Client: My binder covers a patch of β-strands and adjoining loops on a bacterial enzyme of the catechol 2,3-dioxygenase-like lactoylglutathione lyase family.

Target sequence: MDWKLEVLVIPVSDVDRAKEFYAGKLGFSLDTDFAPNEHFRVVQVTPPGSACSIVFGKGLPTGSQMKGCQFVVADIAAAADQLTGAGIEHSGMVHFADGAQTPGRDPQDADYGTFVFFDDPDGNTWSVQQGKR

Starting binder, a 76-residue minibinder: NREEEALREFQRIMKKIFDRMEREFRERLREYLRRNGADDDSELIKELYEELNAAMARLYLASFSQFKRALKKHSQ

Predicted complex (target, then binder):
Amino acid sequence: MDWKLEVLVIPVSDVDRAKEFYAGKLGFSLDTDFAPNEHFRVVQVTPPGSACSIVFGKGLPTGSQMKGCQFVVADIAAAADQLTGAGIEHSGMVHFADGAQTPGRDPQDADYGTFVFFDDPDGNTWSVQQGKR
Amino acid sequence: NREEEALREFQRIMKKIFDRMEREFRERLREYLRRNGADDDSELIKELYEELNAAMARLYLASFSQFKRALKKHSQ
């Protein structure tokens, strides 16, 4: 029986700022923005090509800032350029050599060997990993 | 277009449901707290509203998931 992670709920302190970041700057599809009253709001966005969506809002059951979630992309240099073009601060391309984070693309250009890290405005952290081309 | 109109109608229906849920919850909560001499217990009231919001979030996410599936079938 297949299990599919469908929704990740993340904490944010300013829903409009988060919406502009994910739907505006990152260009994720805005699925819904529902605010039936002033105490409750649900915003759902979906990364291009993802079956999993990101949810944030007001009054939602959330924990501490999200750490350790990862996107996989077909072209990490293009993803880094997209982040830069959107005005999003990020690590640049990095790889790991001898257990240390090292600037630059993986020297062997191996699948899953090159990363970019960035934060949203609320301190939720993301990594982006170069997948198969 | 039809998809934007459908989403607006779905959200209108969900807002009506949530308004009714919140009104009924508030009325019964006030009655219960009054009967038990706790109608000014702000910490308890806050905790109970947090549980309502959690239930509303689960309901909306499930309902929106079903709405999206229905919309895909209709657009085929």
């Amino acid at each position: 029986m297949d299990w599919k992670l469908e929704v990740l709920v993340i904490p944010v302190s300013d829903v409009d700022r988060a919406k502009e970041f994910y739907a505006g700057k990152l260009g994720f599809s805005l699925d819904t923005d529902f605010a039936p009253n002033e105490h409750f709001r649900v915003v759902q966005v979906t990364p291009p090509g993802s079956a999993c969506s990101i949810v944030f809002g007001k009054g939602l059951p959330t924990g501490s800032q999200m750490k350790g979630c990862q996107f996989v992309v077909a072209d990490i240099a293009a993803a880094a350029d997209q982040l830069t073009g959107a005005g999003i601060e990020h690590s640049g391309m990095v790889h790991f050599a001898d257990g240390a984070q090292t600037p630059g693309r993986d020297p062997q250009d191996a699948d899953y060997g090159t990363f970019v890290f960035f934060d949203d405005p609320d301190g939720n952290t993301w990594s982006v990993q170069q997948g198969k081309r | 277009n039809r998809e934007e109109e459908a989403l607006r109608e779905f959200q209108r229906i969900m807002k009506k449901i949530f308004d009714r849920m919140e009104r009924e919850f508030r009325e019964r909560l006030r009655e219960y707290l009054r009967r038990n001499g706790a109608d000014d217990d702000s910490e308890l009231i806050k905790e109970l509203y947090e549980e309502l919001n959690a239930a509303m979030a689960r309901l909306y996410l499930a309902s929106f998931s079903q709405f999206k599936r229905a919309l895909k079938k209709h657009s085929q």

Consultant: Two binder helices meet that patch, helix 1 mainly around target F34 and P36, helix 2 across the strands and target F40. Every structure and binding effect here is computed, not measured. Each design is compared with the baseline, the best so far.

Client: What does Y60F do in binder helix 2?

Consultant: Predicted affinity decreases. Y60 hydrogen-bonds to target T32 and rests against F34 and V42. Phenylalanine lacks the hydroxyl, which may matter in this background, but the model cannot place this design reliably.

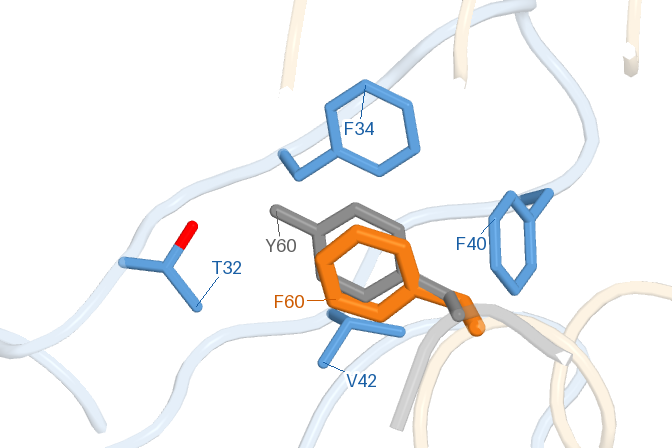
Y60F beside target T32, F34, F40 and V42, with the old side chain gray, the new one orange and target residues blue. Here and below, any dashes link polar atoms that lie close in one sampled model; the text goes by what most predictions agree on, which may be fewer bonds.

Client: And A6L, in helix 1?

Consultant: It lowers predicted affinity. Neither side chain steadily touches the target, so the effect seems indirect. Binder E22 loses its hydrogen bond to target N37, although binder L61 gains contact with target V42 and binder K68 pairs with target D31.

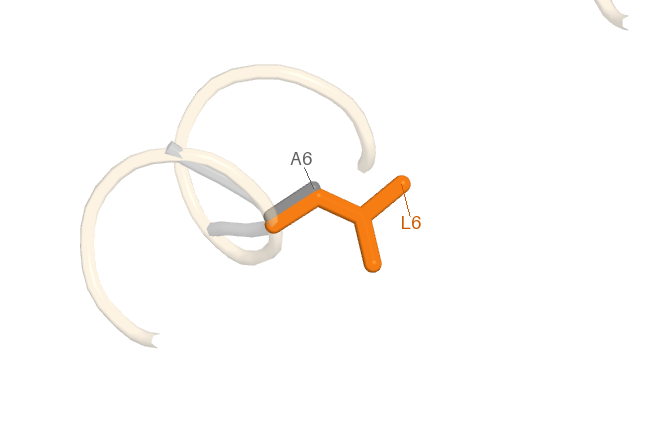
A6L, with no target residue near enough to draw.

Client: What about F18Y, on the same helix?

Consultant: Predicted affinity falls. Both rings lie against target F34, P36 and F40. Perhaps the added hydroxyl is unwelcome among those nonpolar residues.

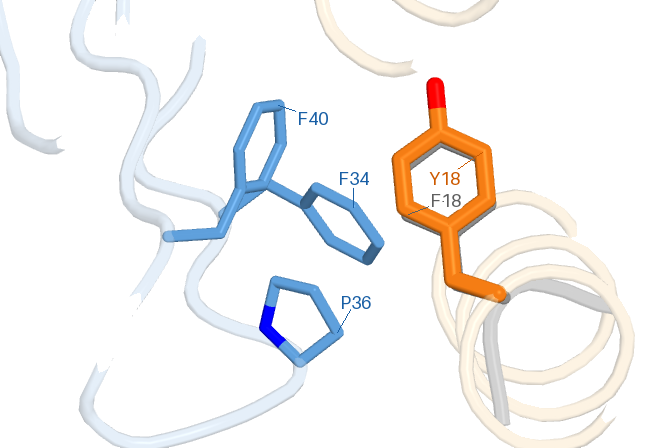
F18Y with target F34, P36 and F40.

Client: K68N, late in helix 2?

Consultant: A decrease in predicted affinity follows. Lysine only grazes target D31 and Q44, and asparagine makes no lasting contact. A positive charge near the aspartate probably helps even loosely.

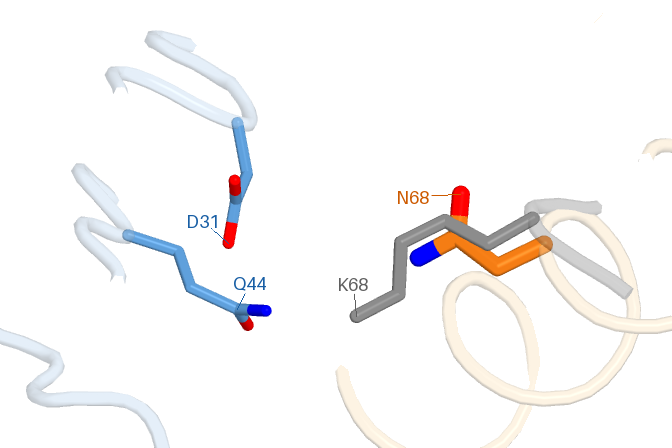
K68N with target D31 and Q44.

Client: Suppose F64L and R69W come together.

Consultant: Predicted affinity decreases sharply, and no reliable binding arrangement emerges. Binder F64 lies over target D31, T32 and Q44, while binder R69 forms a salt bridge with target E6. The pair removes a broad ring and a charge, and either loss could be responsible.

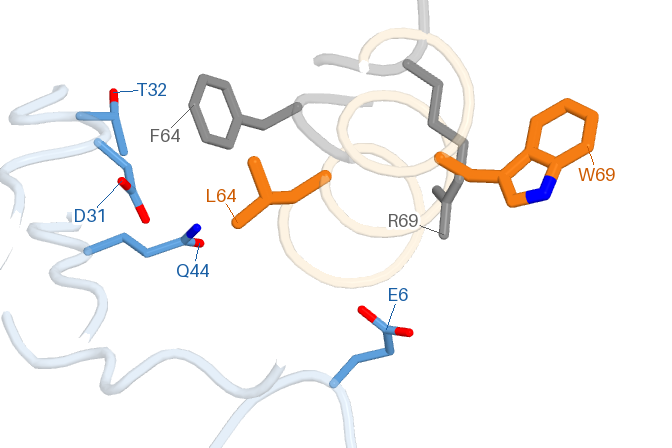
F64L and R69W with target E6, D31, T32 and Q44.

Client: How does M14W fare in helix 1?

Consultant: Predicted affinity goes down. Tryptophan touches target F34 as methionine does. Binder K68 gains a salt bridge to target D31, but binder M56 leaves target F40, so the bulkier ring may shift the helices.

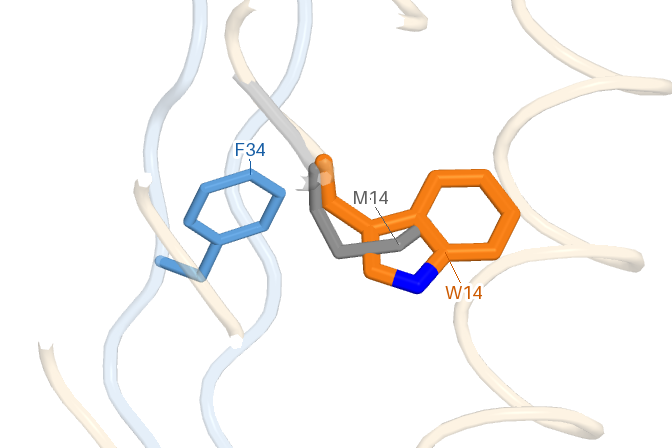
M14W with target F34.

Client: And Y60I?

Consultant: The drop in predicted affinity is large, and the binder's placement becomes uncertain. Short, branched isoleucine probably cannot fill the ring's space by target T32, F34 and V42.

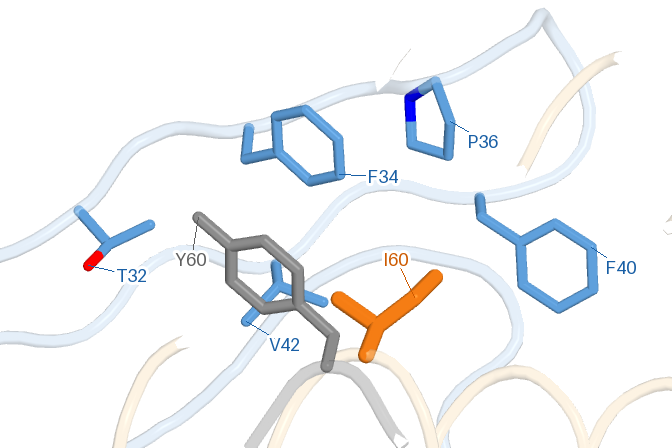
Y60I with target T32, F34, P36, F40 and V42.

Client: What happens with Y49R, in helix 2?

Consultant: Predicted affinity increases, making this the baseline. Tyrosine has no stable contact, whereas the long, flexible arginine reaches target H39. Binder N53 also gains a hydrogen bond to that histidine's backbone. Engaging this loop apparently outweighs losing the bond from binder E22 to target N37.

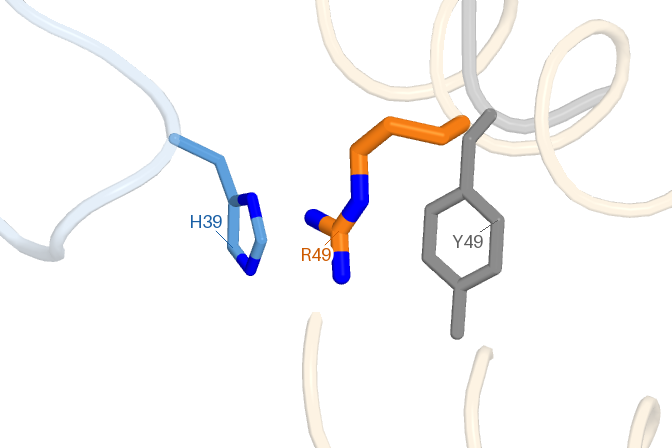
Y49R with target H39.

Client: And Y60F with R49 in place?

Consultant: Predicted affinity is essentially unchanged, so the baseline stays. Phenylalanine gives up the hydrogen bond to target T32 but sits against T32, F34 and V42. The hydroxyl seems dispensable in this background.

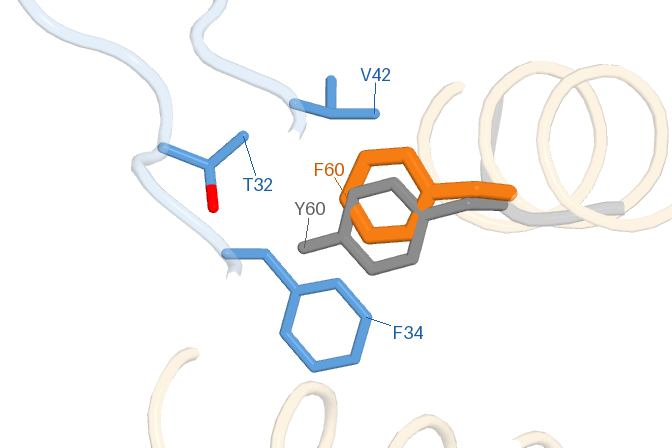
Y60F with target T32, F34 and V42.

Client: What about the neighbouring L61W?

Consultant: Predicted affinity falls steeply. Leucine touches target V55, and tryptophan adds target V9 and P61. Binder Y60 now leans on target T32, but binder N53 comes off target F40. The large ring may wedge the helix out of position.

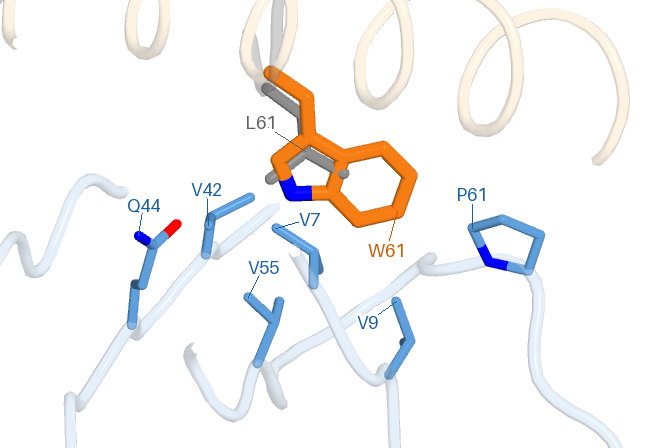
L61W with target V7, V9, V42, Q44, V55 and P61.

Client: M56Q together with Y60F?

Consultant: This pair raises predicted affinity and becomes the baseline. Glutamine keeps methionine's contact with target F40, and phenylalanine rests on target T32, F34 and V42 without tyrosine's hydrogen bond. Binder E22 regains its bond to target N37, and binder R49 forms one to target H39. Since Y60F alone is neutral here, the gain probably comes from the polar glutamine or the combination.

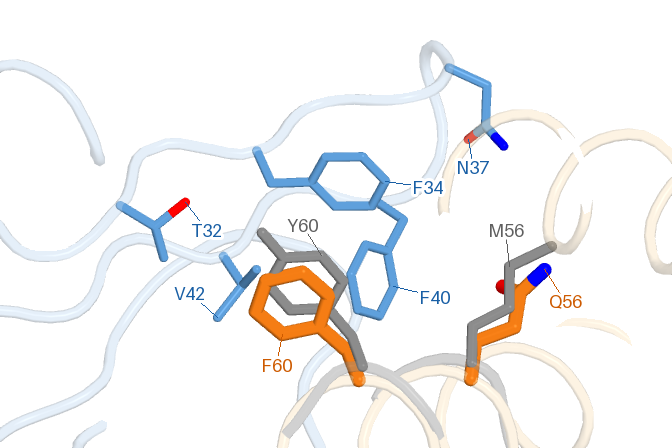
Y60F and M56Q with target T32, F34, N37, F40 and V42.

Client: Then Q56K with R69F?

Consultant: There is a large decrease in predicted affinity. Lysine still touches target F40, but phenylalanine cannot replace arginine's salt bridge to target E6. The hydrogen bonds from binder E22 and R49 to target N37 and H39 also vanish. The lost charge pair is a plausible cause, though neither substitution is isolated.

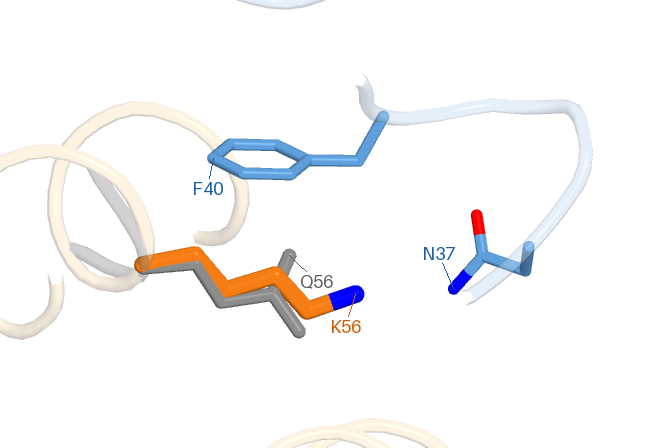
Q56K with target N37 and F40.

Client: Q56Y with K68Y?

Consultant: Predicted affinity declines. Y56 keeps the contact with target F40, but Y68 only brushes target D31, where the baseline's lysine makes a salt bridge. Binder E22 also loses target N37. Either substitution could contribute.

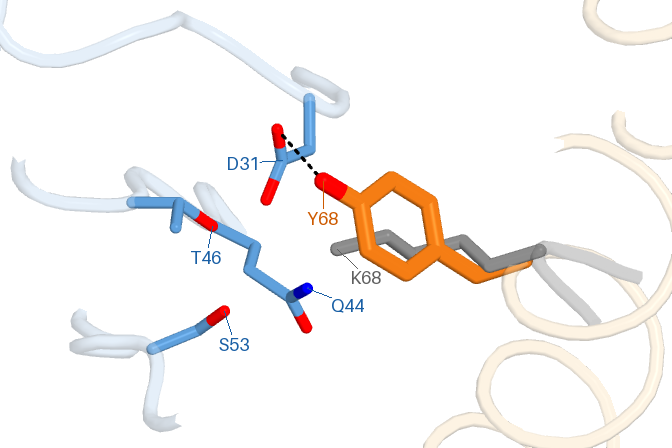
K68Y with target D31, Q44, T46 and S53.

Client: How about R49S with A57M?

Consultant: Together they decrease predicted affinity. Serine loses arginine's hydrogen bond and packing with target H39, while methionine extends alanine's contact with target F40 to target L60 and P61. Binder Q11 gains a bond to the backbone of target D33, but binder N53 and L61 lose target H39 and V55, respectively. Releasing the histidine may cost more than the new contacts return, or methionine may crowd the site.

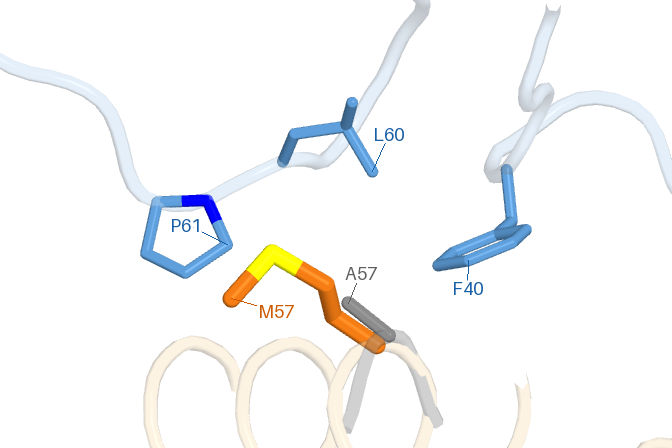
A57M with target F40, L60 and P61.

Client: What does F60G do?

Consultant: Predicted affinity drops greatly, with no dependable model of the complex. Glycine removes the ring lying on target T32, F34 and V42, probably leaving a cavity and weakening the helix.

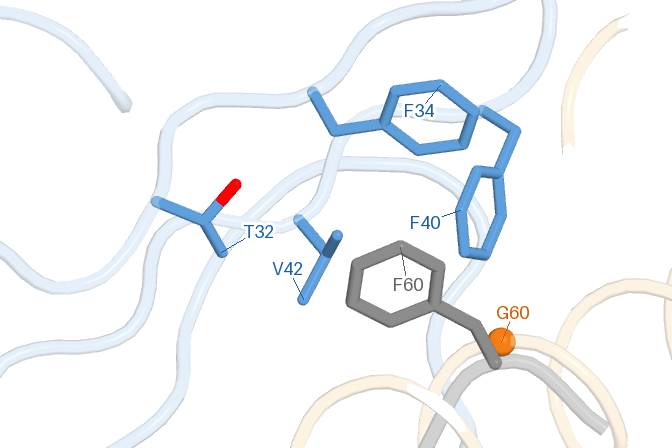
F60G with target T32, F34, F40 and V42.

Client: And R58Y, also in helix 2?

Consultant: Predicted affinity rises, and this design is the new baseline. Arginine has no consistent contact, whereas tyrosine settles against target P61. Aromatic rings pair well with proline, which may explain the gain even though binder R49 loses its hydrogen bond to target H39.

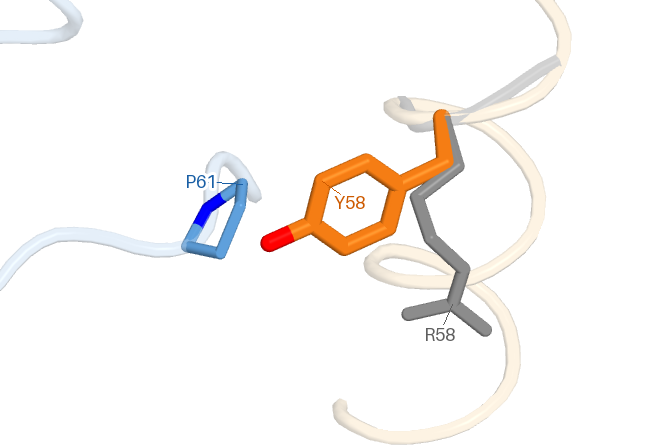
R58Y with target P61.

Client: Q11L with M14D, in helix 1?

Consultant: Predicted affinity decreases greatly, and the model finds no trustworthy placement. Both original residues touch target F34, and Q11 hydrogen-bonds to target T32. Leucine cannot make that bond, and aspartate would bring charge beside a nonpolar ring. Their effects cannot be separated.

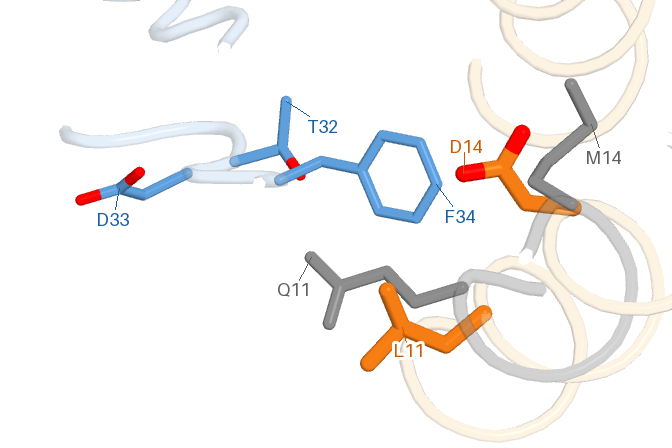
Q11L and M14D laid onto the baseline's pose, with target T32, D33 and F34.

Client: What about D19N?

Consultant: It reduces predicted affinity. Both side chains merely skim target P36, yet nearby binder E22 loses its hydrogen bond to target N37.

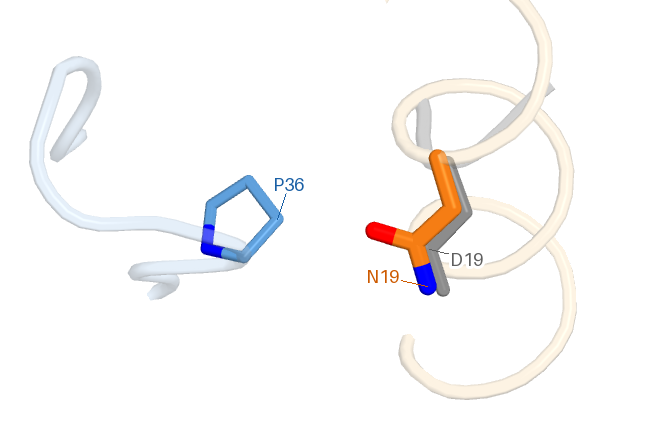
D19N with target P36.

Client: And D19S?

Consultant: Predicted affinity decreases here too. Serine makes no steady contact, and binder E22 again loses target N37. The aspartate's charge may help position this part of helix 1, but its own contacts do not explain the result.

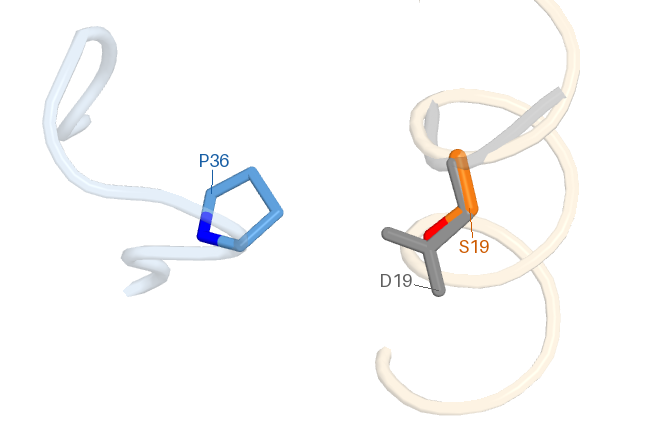
D19S with target P36.

Client: Which design comes out best?

Consultant: The one carrying Y49R, M56Q, R58Y and Y60F. Its predicted affinity is far above the starting binder's, and its interface is modelled with confidence.

Final binder: NREEEALREFQRIMKKIFDRMEREFRERLREYLRRNGADDDSELIKELREELNAAQAYLFLASFSQFKRALKKHSQ

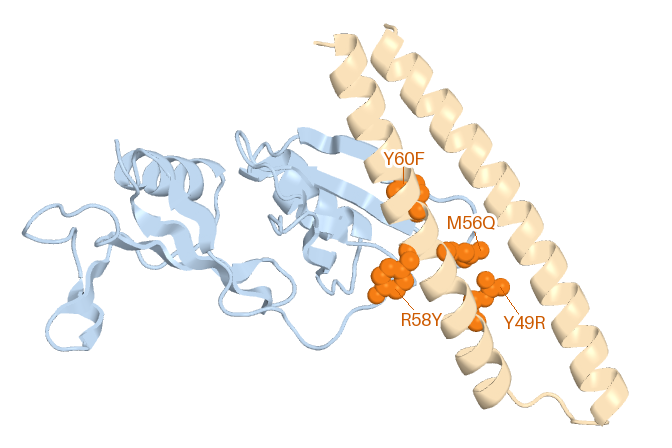
The final complex, with the target pale blue, the binder pale orange and side chains differing from the start as orange spheres.

Client: So what does this target want from a binder?

Consultant: The predictions favor a closely fitted, largely nonpolar centre. Binder M14, the stem of K15 and F18 gather around target F34, with F18 also reaching P36 and F40. Binder position 60 needs an aromatic ring over target T32, F34 and V42, its hydroxyl optional depending on background. Binder F64 covers target D31, T32 and Q44, while binder Q56 and the small A57 meet target F40.

Around that centre, they favor a long arginine at binder 49 for target H39, supported by binder N53, and a tyrosine at binder 58 for target P61. The best design also keeps hydrogen bonds from binder Q11 and E22 to target T32 and N37, and positive binder K68 and R69 opposite target D31 and E6. Several of these positions change only in pairs or not at all, so their individual worth is less certain.

The predictions disfavor a small or branched residue at binder 60, tryptophan at 14 or 61, a hydroxyl on F18, and removing the charge at 19, 68 or probably 69. Added bulk appears useful when it reaches open surface, as at binder 58, and costly where the fit is already close.